A minibinder against a Paenibacillus TetR family regulator

We started from a 63-residue, three-helix minibinder that laid its first two helices against a largely helical face of its target, a TetR family transcriptional regulator from Paenibacillus.

The target sequence: MLDTATDLFLSSGYHNTSIDDIVAVSKVSKTNIYYHFKSKEDILLHVMKQMIDQYEKKCSTVLAWHHVPVMARIEFVLRTIIHTPCQYDCQVGCPFVTLYAQSPPNNNTILELIKNFFTRMQSTLELLLLEGIRKQELPAKMPIPETAALIITMCEGGLFMSKIHQDPSYFDRLFYSLDWLVCQSKSASFFCI

The starting binder: DEEEPIEEALEIFYRLRKLARANKGSPEVRELMDAFFRAFFSDDEPDLRELEELVEELEREQR

Structure prediction before any mutation:
Amino acid sequence: MLDTATDLFLSSGYHNTSIDDIVAVSKVSKTNIYYHFKSKEDILLHVMKQMIDQYEKKCSTVLAWHHVPVMARIEFVLRTIIHTPCQYDCQVGCPFVTLYAQSPPNNNTILELIKNFFTRMQSTLELLLLEGIRKQELPAKMPIPETAALIITMCEGGLFMSKIHQDPSYFDRLFYSLDWLVCQSKSASFFCI
Amino acid sequence: DEEEPIEEALEIFYRLRKLARANKGSPEVRELMDAFFRAFFSDDEPDLRELEELVEELEREQR
Repeated sequence: MLDTATDLFLSSGYHNTSIDDIVAVSKVSKTNIYYHFKSKEDILLHVMKQMIDQYEKKCSTVLAWHHVPVMARIEFVLRTIIHTPCQYDCQVGCPFVTLYAQSPPNNNTILELIKNFFTRMQSTLELLLLEGIRKQELPAKMPIPETAALIITMCEGGLFMSKIHQDPSYFDRLFYSLDWLVCQSKSASFFCI
Repeated sequence: DEEEPIEEALEIFYRLRKLARANKGSPEVRELMDAFFRAFFSDDEPDLRELEELVEELEREQR
């Protein structure tokens, strides 16, 4: 049932999806749904929790892949965003931000859930960047928290532009230049972008 | 868990990253990257043999 709700919320929009729509597609009775969930908003909260749990399980071992270059692991972390739990490509945008933006504005629980999720993602990127510096894969003077935050910002910007243009190449473009932007920071040309 | 299948899958990911950079904007390479993630997350021991054969074919076309 939650997988069906996730797909409908992402494809049709949270506000445009009724409990009856979820019943029709999932084949779970309305009575059974309300036995487990108090409201459509409660369903959204559990969808968000499930998506975050799936994402973090998928990325749980990335820090242990010491034989994999850090930038490849960062790319893996970022690409996993659109493969959790989406059956649709990045033309939907980031599934986490999409559902947050459609959530009821007075739901501080959903807000804190998404804040903590992105905080944990940034922490993972910081640890990867630190390892990259230690292994001499990355410049020693890199400002680690700022660079990790910038990577997430660029990733979300790429996903947002992919949604606007209905063109996944906007997300892919990040990975064509990310090594250059992060690894080549010593170049004078880097400052002219 | 068996860690060696994960290591083999990550080698395919490396090759796909190289193909994507050599073939910017290729829908075919993007589809292979998507297939990699679907296979990687489908079970604990991904069977990527068909994907690897397609990657090898594209790599030969680069030469």

On the binder's first helix, L10, F13 and Y14 covered a patch formed by target W65, V68, P69, A72 and F76, while R17 and R21 paired with target E75. On the second, F37, F40 and F41 shared target F76, with F37 and F41 also reaching target H83. All the structures were modelled, and every verdict on binding is a prediction drawn from those models, not a measurement. Each variant was built on the best design so far, which I will call the reference, and changes always refer to the binder.

With L10M/F36V/F37M/F41Q, association with the target seemed to deteriorate in the prediction. Both methionines touched more target residues than their predecessors, but Q41 gave up target F76 and T80 while hydrogen-bonding to the backbone of H83. Removing three aromatic rings around target F76 may have cost more than the new contacts repaid.

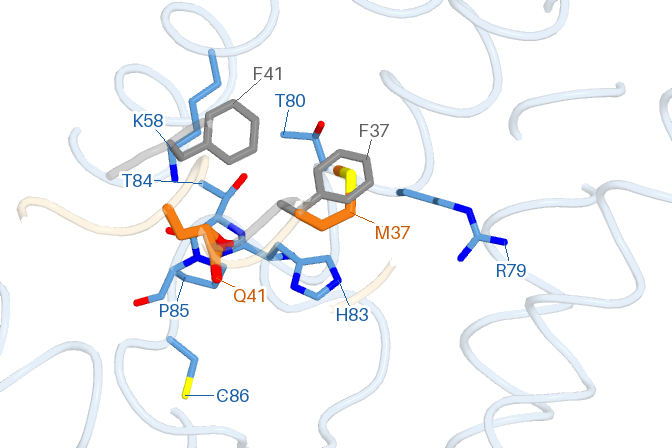
F41Q and F37M near target K58, R79, T80 and H83, with old side chains gray, new ones orange and target residues blue. The close-ups each come from a single predicted structure, whose polar contacts are dashed; a bond that most other predictions lack is treated as absent in the text.

Binding with I6T/F13K/G25R/F37D was predicted to worsen sharply. No reliable pose emerged, so we had no new contacts to read. Binder F13 and F37 had both rested on target F76, and putting charges against that ring was a plausible cause, though G25R also altered a loop that had hydrogen-bonded to target Y176.

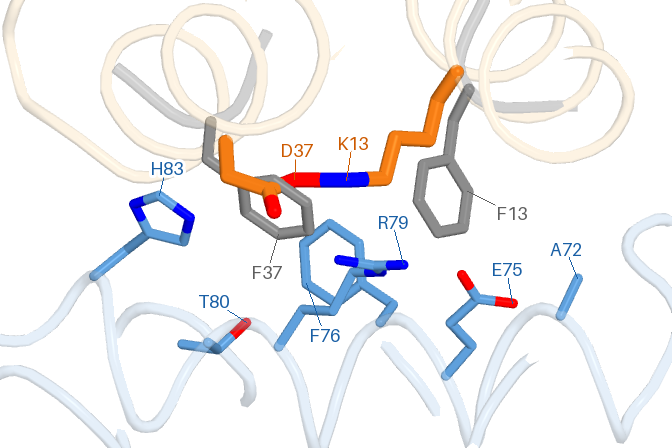
F37D and F13K, laid onto the earlier pose, near target E75, F76, R79 and H83.

The modelled outcome of R21A/D34N/F40V/F41H was a loss of binding. Binder A21 could not keep the salt bridge to target E75, N34 left target H83, and V40 fell short of target W65 and F76. Binder H41 retained only target K58 and H83. The interface had thinned at all four positions, so we kept the starting design.

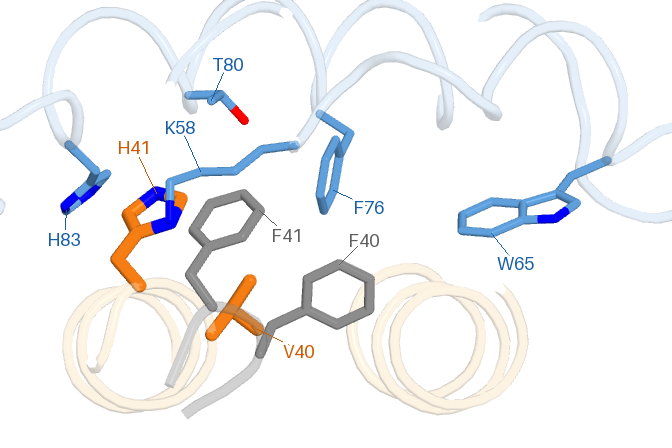
F41H and F40V near target K58, W65, F76 and H83.

Relative to the reference, I6Q/L10F/R17Y/D47G was predicted to bind better. Where binder I6 had only grazed target W65, Q6 hydrogen-bonded to target T61 and the backbone of K57. The larger F10 added target R73 and F76 to its contacts. Binder Y17 gave up salt bridges to target E75 and D179 but packed against M71, A72 and E75, while G47 stayed off the interface. Broader aromatic cover and new hydrogen bonds probably outweighed the lost charge pairs. All four changes went into the new reference.

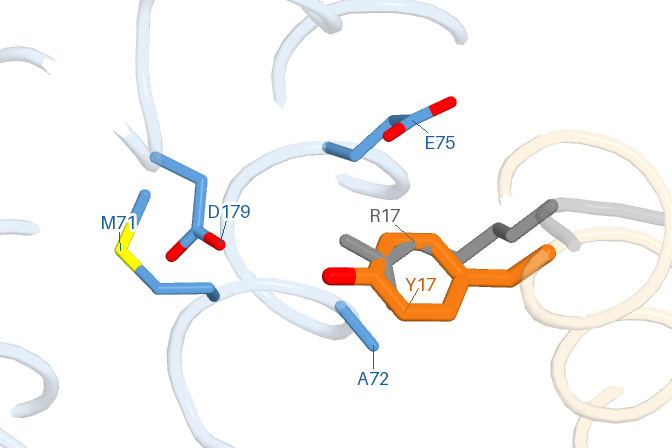
R17Y near target M71, A72, E75 and D179.

One would expect the E11G/Y17R/R38K/F41L variant to bind more weakly than that reference. Arginine at 17 recovered its salt bridges but lost target M71, and G11 dropped a hydrogen bond to target H67. Binder L41 exchanged target T84 for C86, and K38 remained peripheral. This fitted a preference for a ring at 17, without isolating it.

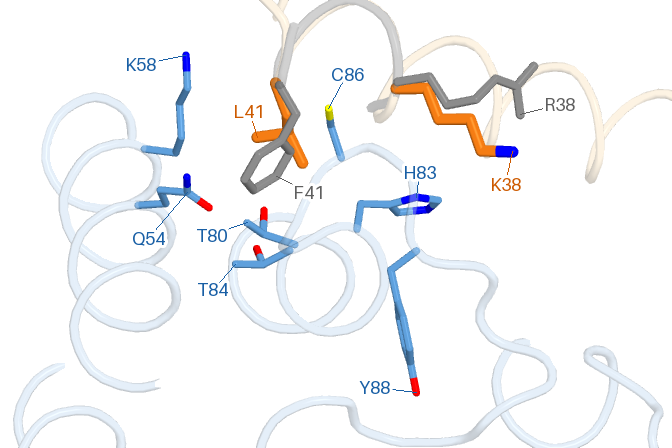
F41L and R38K near target K58, T80, H83, T84 and C86.

With D1W/E7L/K24V, the predicted association seemed to weaken. Binder W1 found no partner, and V24 lay against target Y176 as the lysine had. Binder L7 lost the contact with target W65, and the nearby E11 lost its hydrogen bond to target H67. The added hydrophobic side chains apparently bought nothing, though these small shifts did not fully explain the result.

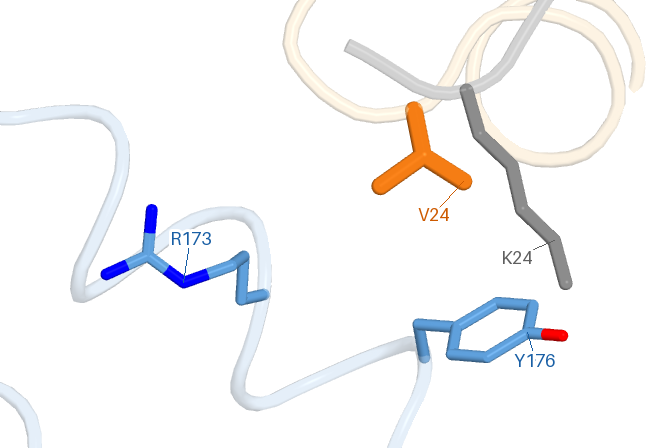
K24V near target R173 and Y176.

Computed binding with F10L/F13H/Y17M/P46E worsened. Binder L10 touched the same target residues as the phenylalanine, but H13 lost target A72 and M17 lost target M71. Position 46 made no contact either way. Three large aromatics had become smaller, more polar or more flexible, which probably loosened the fit of the first helix.

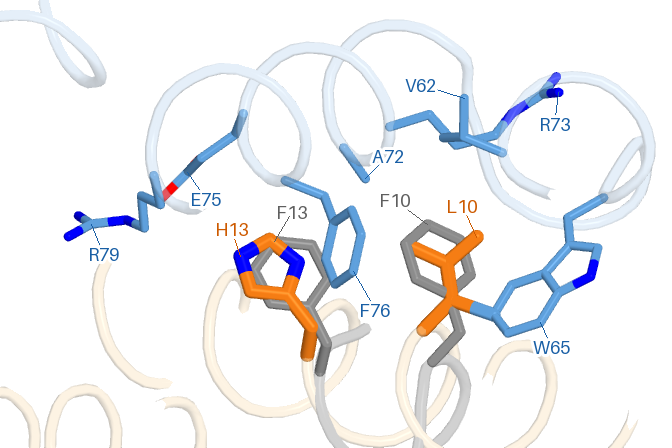
F10L and F13H near target W65, A72, R73, E75 and F76.

The predicted outcome of E3L/R21K/R38K was no real change in binding. Binder K21 kept the salt bridge to target E75, losing the one to D179 but hydrogen-bonding to the backbone of F175. Positions 3 and 38 were marginal before and after. Either basic residue seemed to serve at 21, and the reference stayed.

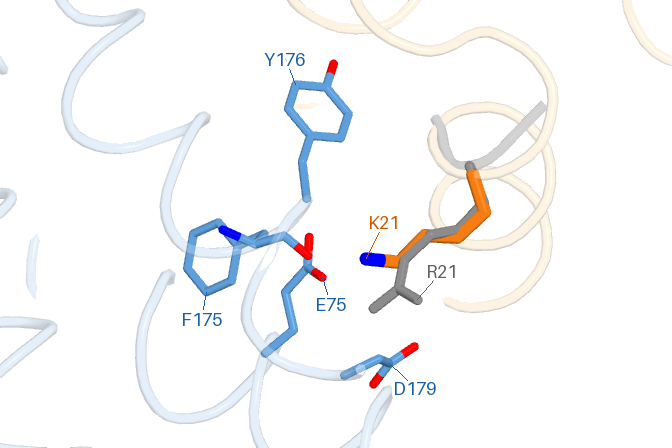
R21K near target E75, F175, Y176 and D179.

Compared with the reference, E3W/F13R/D34S/F37T probably bound far worse, according to the model. It could not be placed on the target with confidence. Positions 3 and 34 had only brushed the surface, so suspicion fell again on 13 and 37, where a charged side chain and a small polar one replaced the rings against target F76.

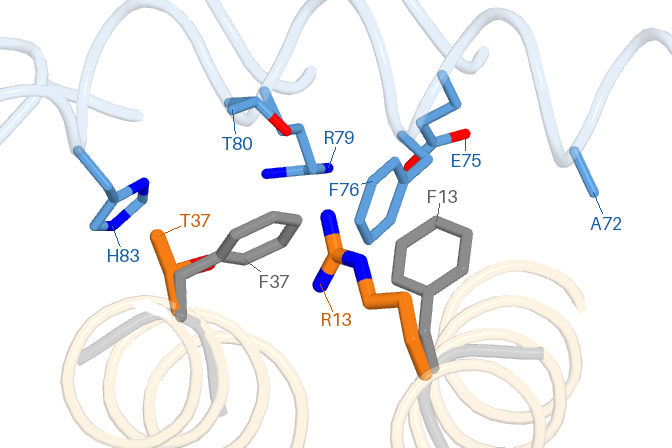
F13R and F37T, laid onto the earlier pose, near target E75, F76, R79 and H83.

We would expect the E7R/D34E/F41L variant to bind more tightly than the reference. The longer E34 settled against target H83, which the aspartate had only skimmed. Binder L41 left target K58 and T80, kept H83 and T84, and gained both packing and a backbone hydrogen bond with Q87. Binder R7 had little contact with target W65. Notice that F41L had also appeared in a weaker variant, without reaching target Q87, so its value may depend on its neighbours. We carried all three changes forward.

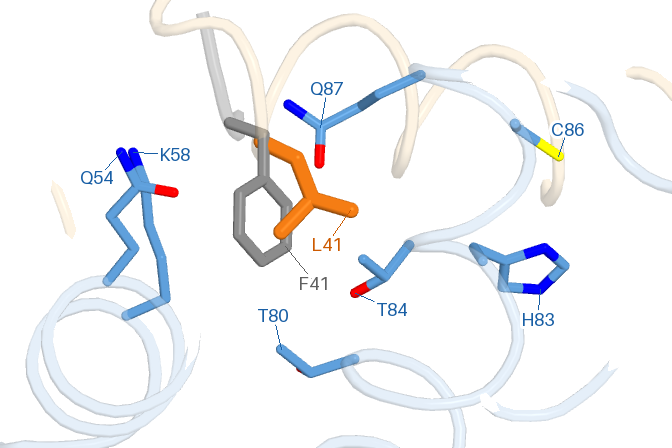
F41L near target K58, H83, T84 and Q87.

With F10R/Y14L/M33E, the modelled association seemed to deteriorate badly. The binder shifted, and its Q6 lost hydrogen bonds to target K57 and T61. Binder R10 no longer reached target F76, and L14 kept only a glancing contact with target P69. Binder E33 paired with target R79 but also came close to the like-charged E75. Poorer cover of the hydrophobic patch and that repulsion could both have contributed.

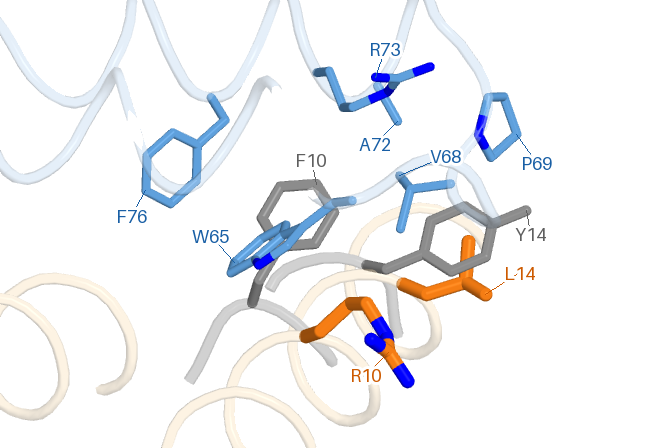
F10R and Y14L near target W65, V68, P69, A72 and F76.

Binding with E11R/I12L/E56D was predicted to hold. Binder R11 lost the hydrogen bond to target H67, while positions 12 and 56 remained out of contact. That bond therefore seemed dispensable, and was unlikely to explain the earlier losses by itself. The reference was unchanged.

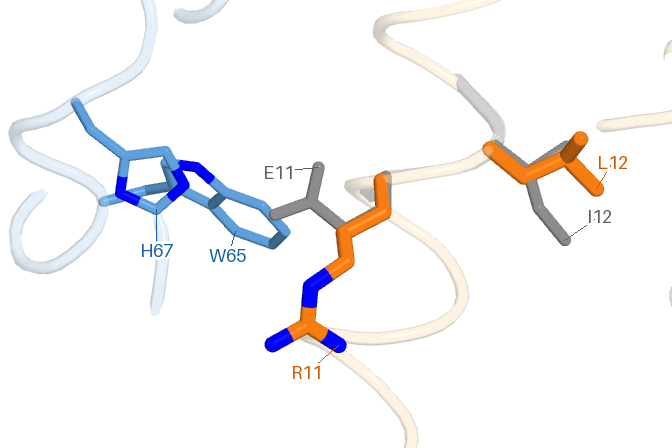
E11R and I12L near target W65 and H67.

The computed outcome of R7K/R38N/F40E/L41I was weaker binding. Binder E40 gained a salt bridge to target K58 but stopped packing on K58 and F76. Binder I41, branched closer to the backbone than leucine, kept target H83 and lost T84 and Q87. Binder N38 added a hydrogen bond to target H83, and K7 made no lasting contact. The new polar links apparently did not compensate for the lost packing.

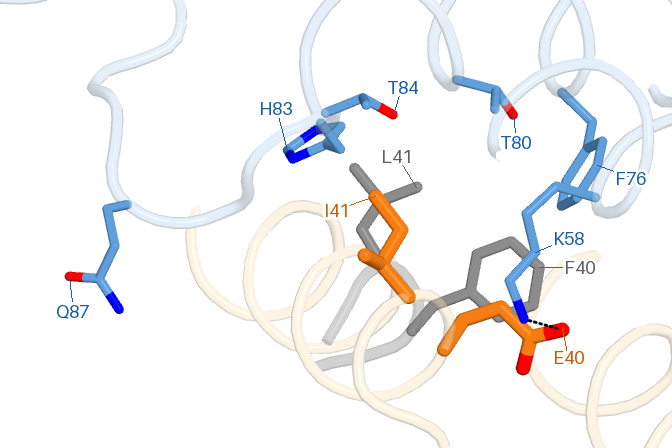
L41I and F40E near target K58, F76, H83, T84 and Q87.

Relative to the reference, P5R/F36M/S42D probably bound about the same in the model. Binder F36 and S42 had only grazed target F76 and Q87, respectively, and none of the three new side chains made steady contact. These positions seemed tolerant, but we did not keep the changes.

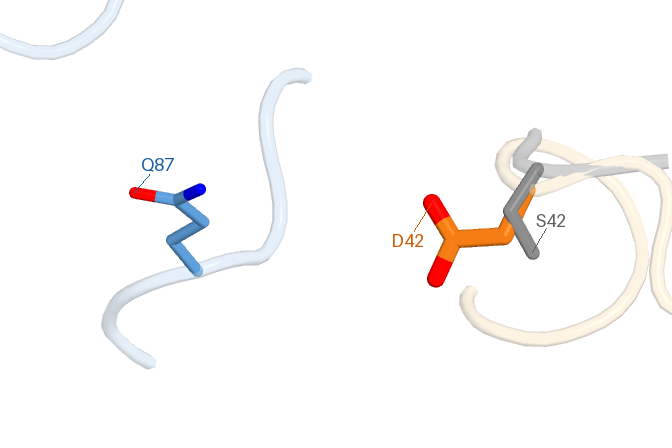
S42D near target Q87.

One would expect the E11D/F13T/Y14F/Y17A variant to bind far more weakly than the reference. It yielded no trustworthy pose. E11D and Y14F were conservative, whereas F13T and Y17A removed neighbouring rings that had covered target M71, A72, E75 and F76, making them the likelier causes.

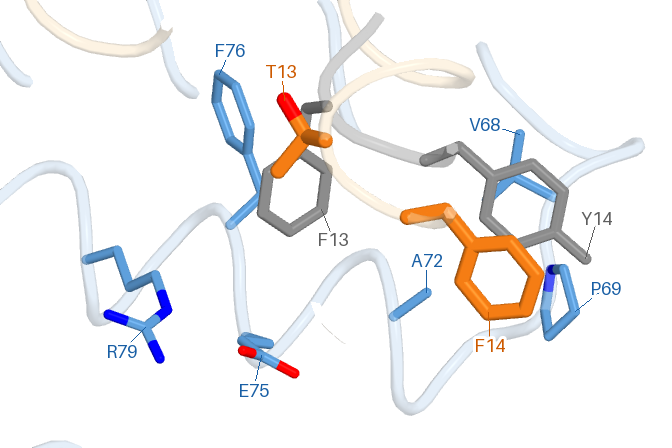
F13T and Y14F near target V68, P69, A72, E75 and F76.

The best design overall therefore combined I6Q/L10F/R17Y/D47G with E7R/D34E/F41L. Its interface was modelled with confidence, and it was predicted to bind far better than the starting design.

Its sequence: DEEEPQREAFEIFYRLYKLARANKGSPEVRELMEAFFRAFLSDDEPGLRELEELVEELEREQR

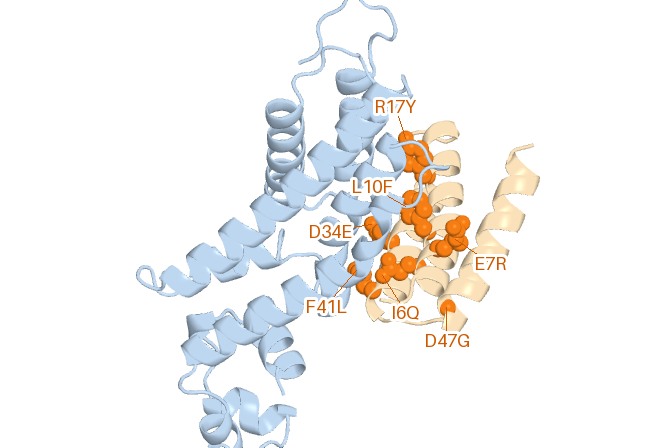
The whole final complex, with the target pale blue, the binder pale orange and the side chains that differ from the start as orange spheres.

So what did this target want? Because changes always came in groups, these are inferences. The predictions favored aromatic cover of the target surface from W65 to F76, supplied by binder F10, F13, Y14 and Y17, with F37 and F40 closing on target F76 from the second helix. Around that core, they favored glutamine at binder position 6 to hydrogen-bond near target T61, and a basic residue at 21 facing target E75. At the other end, they favored glutamate at 34 against target H83, together with leucine at 41 reaching target T84 and Q87.

The predictions disfavored charged or small polar residues at binder positions 10, 13, 37 and 40, and every variant that lost its pose had made such a change at 13. They also argued against an acid at 33, close to target E75, and against trading core packing for an extra salt bridge. Peripheral binder positions such as 5, 11, 12, 36 and 42 appeared to leave room for change.